Biochemist: This site on a phage protein mixes acidic loops with exposed aromatic rings. How does a binder pay for taking water away from so many carboxylates?

The target is: MPEQKIVFIQQAPVIRDENGFFQHPDMPDFDEGDGEKCKAWVAEQALEVGMVELEYASDKAVADRYFEAGDPDCSYWEPDRPDGEGWFCLAIHDTDDGPVCWWARRVVTP

The starting minibinder is: RKLARRLLRMIAEARADPSLGAAASAYFDEVESYVRNREDLSDNQLYRALHEFRRFLRRVRRRLREAAQ

Folding the sequences together gives this model.
């Protein structure tokens, strides 16, 4: 039987829209409730994922600006990169508690 | 629309909070009517409405915590 080849997601340019949001073009469009499908995809891709939230940004002035202002644009937010090498952005998107950024890197197995 | 569904869910959750629901019911009715009765709303308009609703809730919850001190 022919083997299925997995195409591994790679870093793409981060092009943020008019509100500062981004979705990696090769990331599947997961709906609310698709948490298990998303977790399976992350494992299939051999990724480690790190999520950072605007609400808890290291620069508190940036978080205060977003949550106190009437303008919901978060383009000025530079999401904190997790410690270590190899991180690339999968998404910057809104949640009930404000914008979040998903970082990913390839898992190195011994 | 995903944003409209999310905002409506957030409103439903806010109505169910006993510390908020009775005091802000008229505002919740107004936002819900806006979302349900305007089929012409763009994603950007929905996101702005959601942002204002979230700011309102954060402001009210802060005042309630301060009043409980």
């Amino acid at each position: 039987m022919p083997e299925q080849k997995i195409v591994f997601i790679q870093q793409a340019p981060v092009i943020r829209d008019e509100n500062g949001f981004f979705q990696h073009p090769d990331m599947p469009d997961f709906d609310e409730g698709d948490g298990e499908k998303c977790k399976a995809w992350v494992a299939e891709q051999a990724l480690e994922v790190g999520m950072v939230e605007l609400e808890y940004a290291s620069d508190k002035a940036v978080a205060d600006r977003y949550f106190e202002a009437g303008d919901p644009d978060c383009s000025y937010w530079e999401p904190d990169r997790p410690d270590g090498e190899g991180w690339f952005c999968l998404a910057i998107h809104d949640t009930d508690d404000g914008p979040v950024c998903w970082w990913a890197r390839r898992v190195v197995t011994p | 629309r995903k944003l409209a569904r999310r905002l409506l869910r957030m409103i439903a959750e806010a109505r169910a909070d006993p510390s908020l629901g009775a005091a802000a019911s008229a505002y919740f009715d107004e936002v819900e009517s806006y979302v349900r009765n305007r089929e012409d709303l763009s994603d950007n308009q929905l996101y702005r409405a959601l942002h204002e609703f979230r700011r309102f809730l954060r402001r009210v919850r802060r005042r309630l915590r301060e009043a409980a001190q």

Structural biologist: Initially, binder helix 1 faces target D29, E32 and D96, while helix 3 covers target Y66, F67 and P72. Each round changes the parent, the best design so far. All structures and outcomes here are computed predictions, untested by experiment.

Biochemist: True or false: the binder with K2R and M10L would outperform the parent.

Structural biologist: False, it is predicted to underperform. R2 keeps the salt bridge to target D29 and adds one to D31, but L10 loses methionine's packing against target D96. That loss may outweigh the gain, though the changes aren't separated.

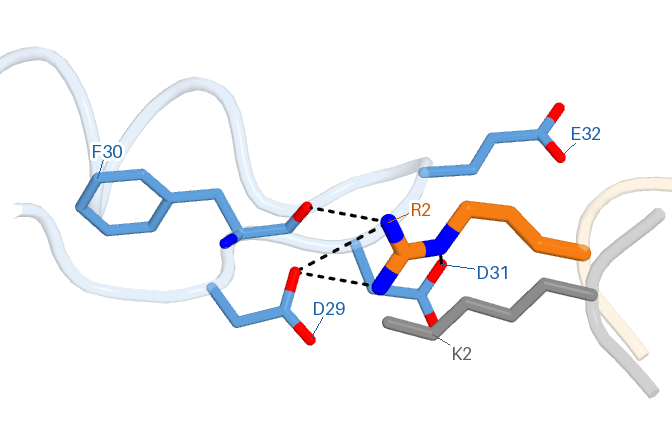
K2R near target D29 and D31, with the old side chain gray, the new one orange and target residues blue. Only one of the repeated predictions is pictured each time, with dashes for its possible hydrogen bonds; the text goes by what most predictions agree on, which may be fewer bonds.

Biochemist: If R54L and R58L were the only differences, would binding stay the same?

Structural biologist: No, predicted binding falls sharply, with no reliable placement of the binder. In the parent, these helix 3 arginines pair with target D94 and E55, and R54 also donates hydrogen bonds. Leucine can do neither job.

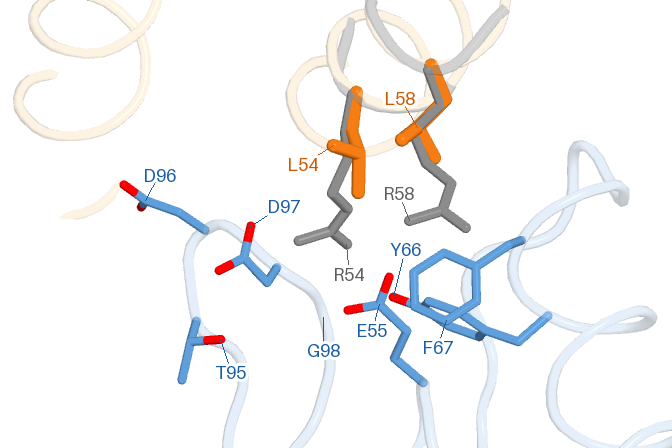
R54L and R58L, overlaid on the parent's pose, near target E55, Y66 and D96.

Biochemist: Is the variant with R9K and E52A worse at binding?

Structural biologist: Yes, it is predicted to be worse. Binder R9 bridges target E32 and D96, whereas K9 holds no lasting contact. Binder E52 only grazes target G70, and alanine loses that. Lysine's shorter reach is a plausible cause.

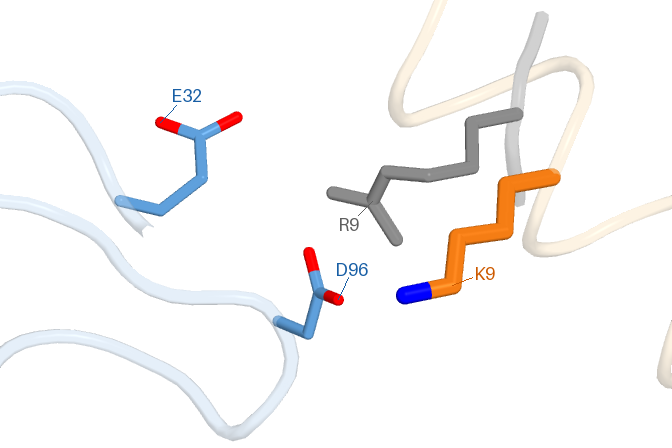
R9K beside target E32 and D96.

Biochemist: Does Y47E with R48L gain or lose affinity?

Structural biologist: It loses a great deal in the prediction, and its pose is uncertain. Binder Y47 rests against target N19, F21, P72 and D94, while binder R48 pairs with target D71. Removing both ring and cation, and adding an acid, probably suits this patch poorly.

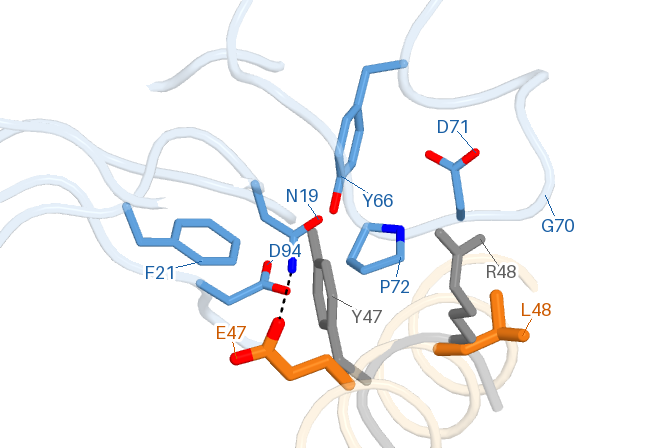
Y47E and R48L among target F21, D71, P72 and D94.

Biochemist: Would R48L with R54E help or hurt?

Structural biologist: Hurt, badly, according to the model, which finds no convincing complex. Leucine cannot pair with target D71, and glutamate would probably repel target D94, the partner of binder R54.

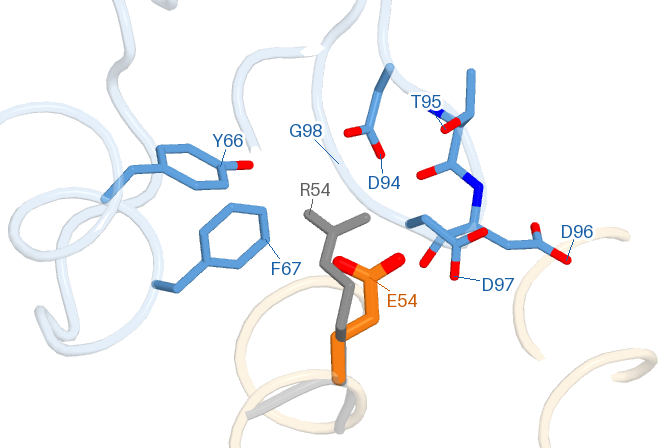
R54E, overlaid on the parent's pose, near target Y66, D94 and D96.

Biochemist: True or false: H51L with R58N would beat the parent.

Structural biologist: False, expected binding is far weaker, with no dependable pose. Binder H51 lies against target Y66 and P72 and hydrogen-bonds to the target backbone. Leucine lacks its ring and polar atoms, while N58 lacks the charge to pair with target E55. Either could matter.

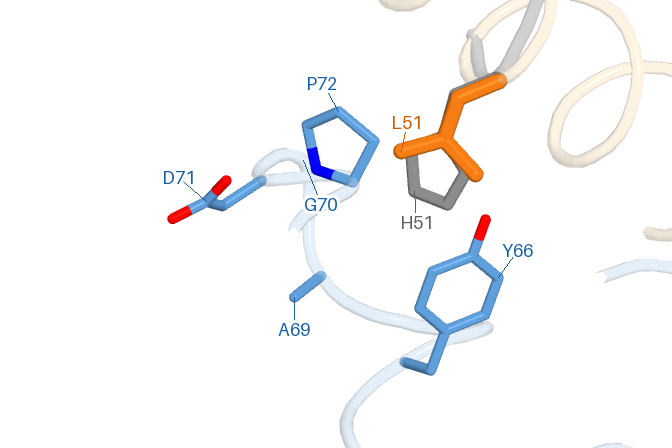
H51L, overlaid on the parent's pose, near target Y66, A69 and P72.

Biochemist: With only R9E and M10K, would binding be unchanged?

Structural biologist: No, it is predicted to drop steeply, leaving the docking unresolved. Both parent residues touch target D96, and binder R9 also pairs with target E32. An acid there probably meets repulsion that the neighboring lysine cannot offset.

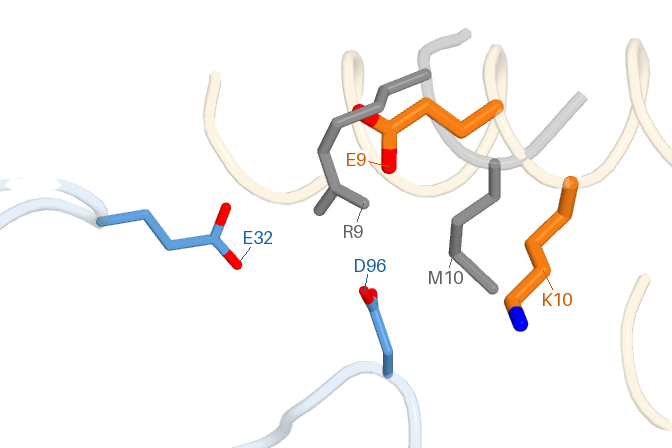
R9E and M10K beside target E32 and D96.

Biochemist: Is the variant with H51F, R54K and R55M a worse binder?

Structural biologist: No, it is predicted to be better, and becomes the parent. F51 gives up backbone hydrogen bonds but packs against target Y66, G70 and P72. K54 preserves the salt bridge to target D94 and hydrogen bonds to target Y66 and T95. M55 also sheds backbone bonds while staying against target F67. Nonpolar packing may suit this patch, though no single change can take the credit.

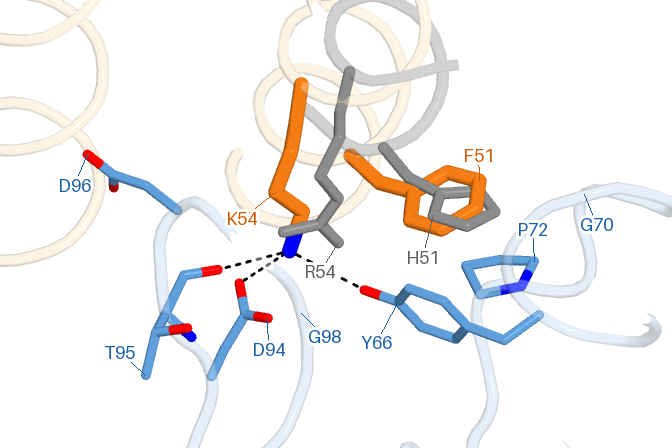
R54K and H51F among target Y66, G70, P72 and D94.

Biochemist: Does combining N44M, Y47F and K54P gain or lose affinity?

Structural biologist: It loses heavily in the model, with no trustworthy pose. The changes remove the amide that bonds to target N19, the hydroxyl that likely bonds to target P72's backbone, and the charge facing target D94. Proline may also distort helix 3.

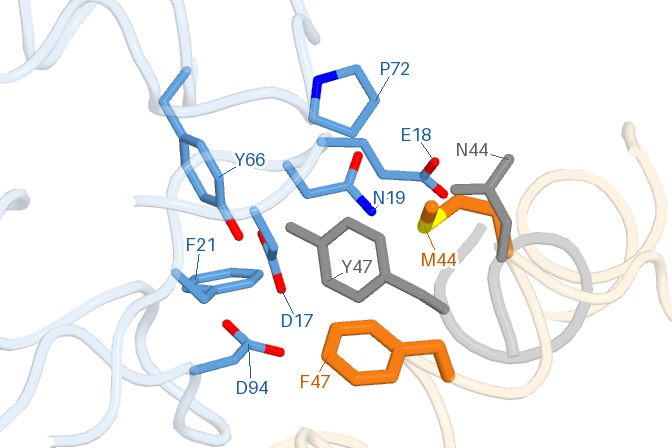
Y47F and N44M, overlaid on the parent's pose, near target N19, F21 and P72.

Biochemist: Would R6Y, R9Y and Y47R help or hurt?

Structural biologist: They are predicted to hurt greatly, and no clear binding mode emerges. Binder R6 and R9 together pair with target E32, D94 and D96, charges that tyrosine cannot balance. R47 adds a cation elsewhere, but sacrifices the ring against target F21.

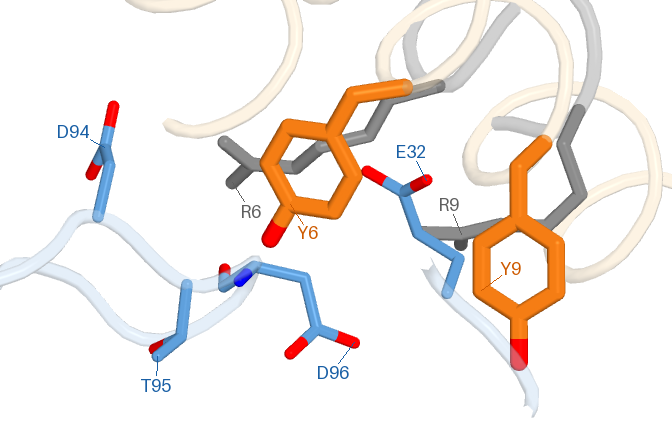
R6Y and R9Y near target E32, D94 and D96.

Biochemist: True or false: R9Q, K54Y and R62L together would outperform the parent.

Structural biologist: False, computed binding is much poorer and the placement unreliable. Each change removes a cation, which presumably costs salt bridges: binder R9's to target E32 and D96, K54's to target D94, and R62's to target E68.

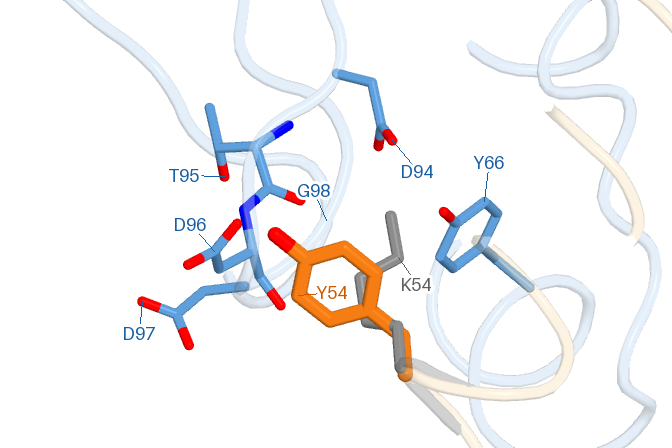
K54Y, overlaid on the parent's pose, near target Y66, D94 and D96.

Biochemist: If only N44H and F51V differed, would binding hold steady?

Structural biologist: No, modelled binding decreases greatly. H44 loses the hydrogen bond to target N19 and merely brushes E18. V51 touches target P72 but no longer Y66 or G70, and binder R48 slips off target P72. Valine may be too small, though the lost bond could also contribute.

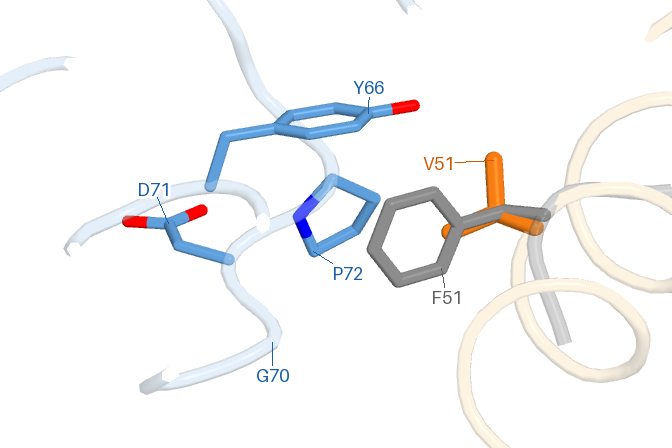
F51V beside target Y66, G70 and P72.

Biochemist: Is K2S with R48Q worse than the parent?

Structural biologist: Yes, predicted binding is weaker. S2 loses lysine's contacts with target D29, F30 and D31. In this parent, R48 hydrogen-bonds to target N19 and leans on target P72, which Q48 scarcely reaches. Both positions may benefit from length and positive charge.

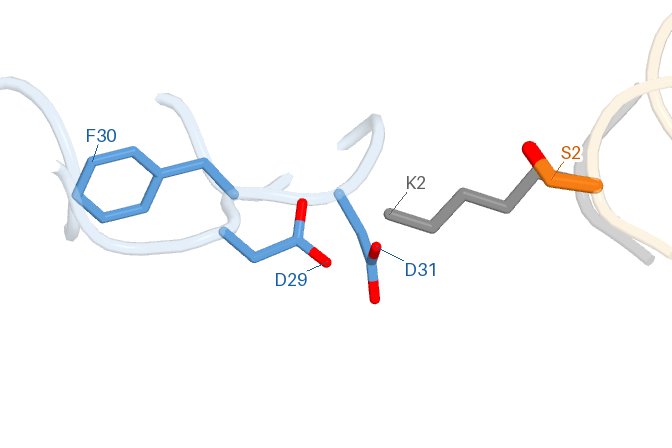
K2S near target D29, F30 and D31.

Biochemist: Do K2E, R6E and Y47F together gain or lose affinity?

Structural biologist: They lose much of the predicted affinity, and the pose is undetermined. The new glutamates replace cations facing target D29, D94 and D96, so repulsion is likely. F47 also lacks a hydroxyl for target P72's backbone.

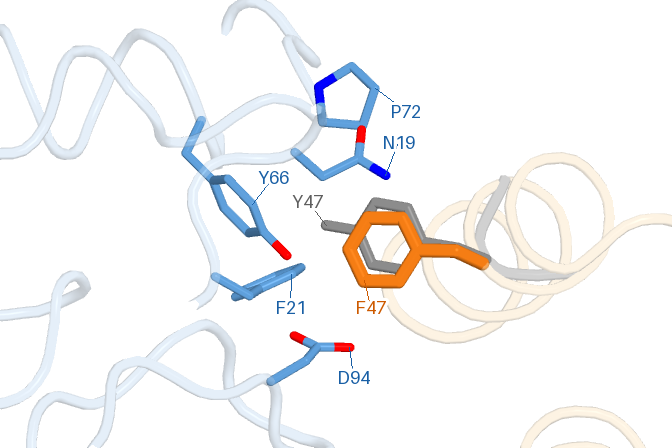
Y47F, overlaid on the parent's pose, near target N19, F21 and P72.

Biochemist: Would just R6E and Y47F help or hurt?

Structural biologist: Hurt, severely, in the prediction, again without a credible complex. Keeping binder K2 is therefore no rescue. I suspect the charge reversal beside target D94 and D96, but Y47F never appears alone, so the hydroxyl's worth stays unknown.

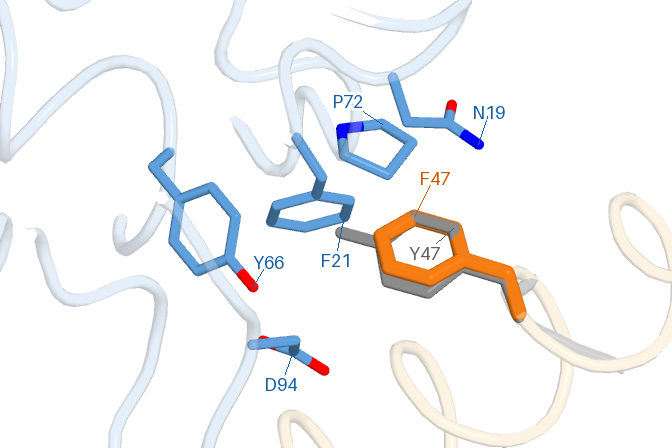
Y47F, overlaid on the parent's pose, near target Y66, P72 and D94.

Biochemist: True or false: K2R with E39P would outperform the parent.

Structural biologist: True, it is predicted to bind better, and both changes are kept. R2 forms salbridges to target D29 and D31, giving up lysine's bond to target F30's backbone. Binder position 39 lies in a loop with no steady target contact before or after; proline might stiffen it, but contacts cannot show that. K2R also appears in the weaker variant with M10L, so its own contribution is unsettled.

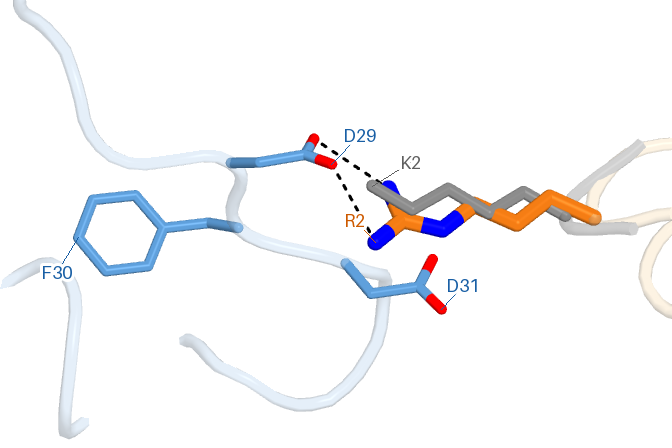
K2R beside target D29, F30 and D31.

Biochemist: Which design comes out best overall?

Structural biologist: The one carrying K2R, E39P, H51F, R54K and R55M, with a confidently modelled interface and far better predicted binding than the start: RRLARRLLRMIAEARADPSLGAAASAYFDEVESYVRNRPDLSDNQLYRALFEFKMFLRRVRRRLREAAQ

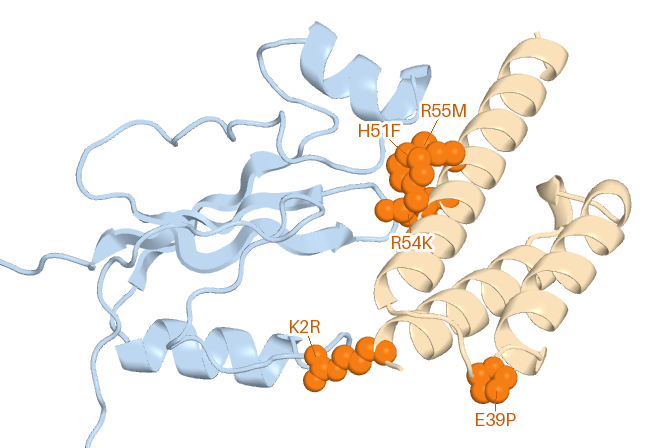
The final complex, with the target pale blue, the binder pale orange and side chains differing from the start as orange spheres.

Biochemist: So what does this target want from a binder?

Structural biologist: The predictions favor long cations around an aromatic center. On binder helix 1, that means arginines at 2, 5, 6 and 9 facing target D29, D31, E32, D94 and D96, with binder M10 packing alongside. On helix 3, K54, R58 and R62 pair with target D94, E55 and E68, respectively. Binder Y47, F51 and M55 cover target F21, P72, Y66 and F67, while binder N44 and R48 hydrogen-bond to target N19.

They disfavor acids facing the acidic loops, neutral replacements for the salt-bridging cations, loss of the rings at binder positions 47 and 51, and proline within helix 3. Since every round combines changes, that overall pattern is firmer than the verdict on any single residue.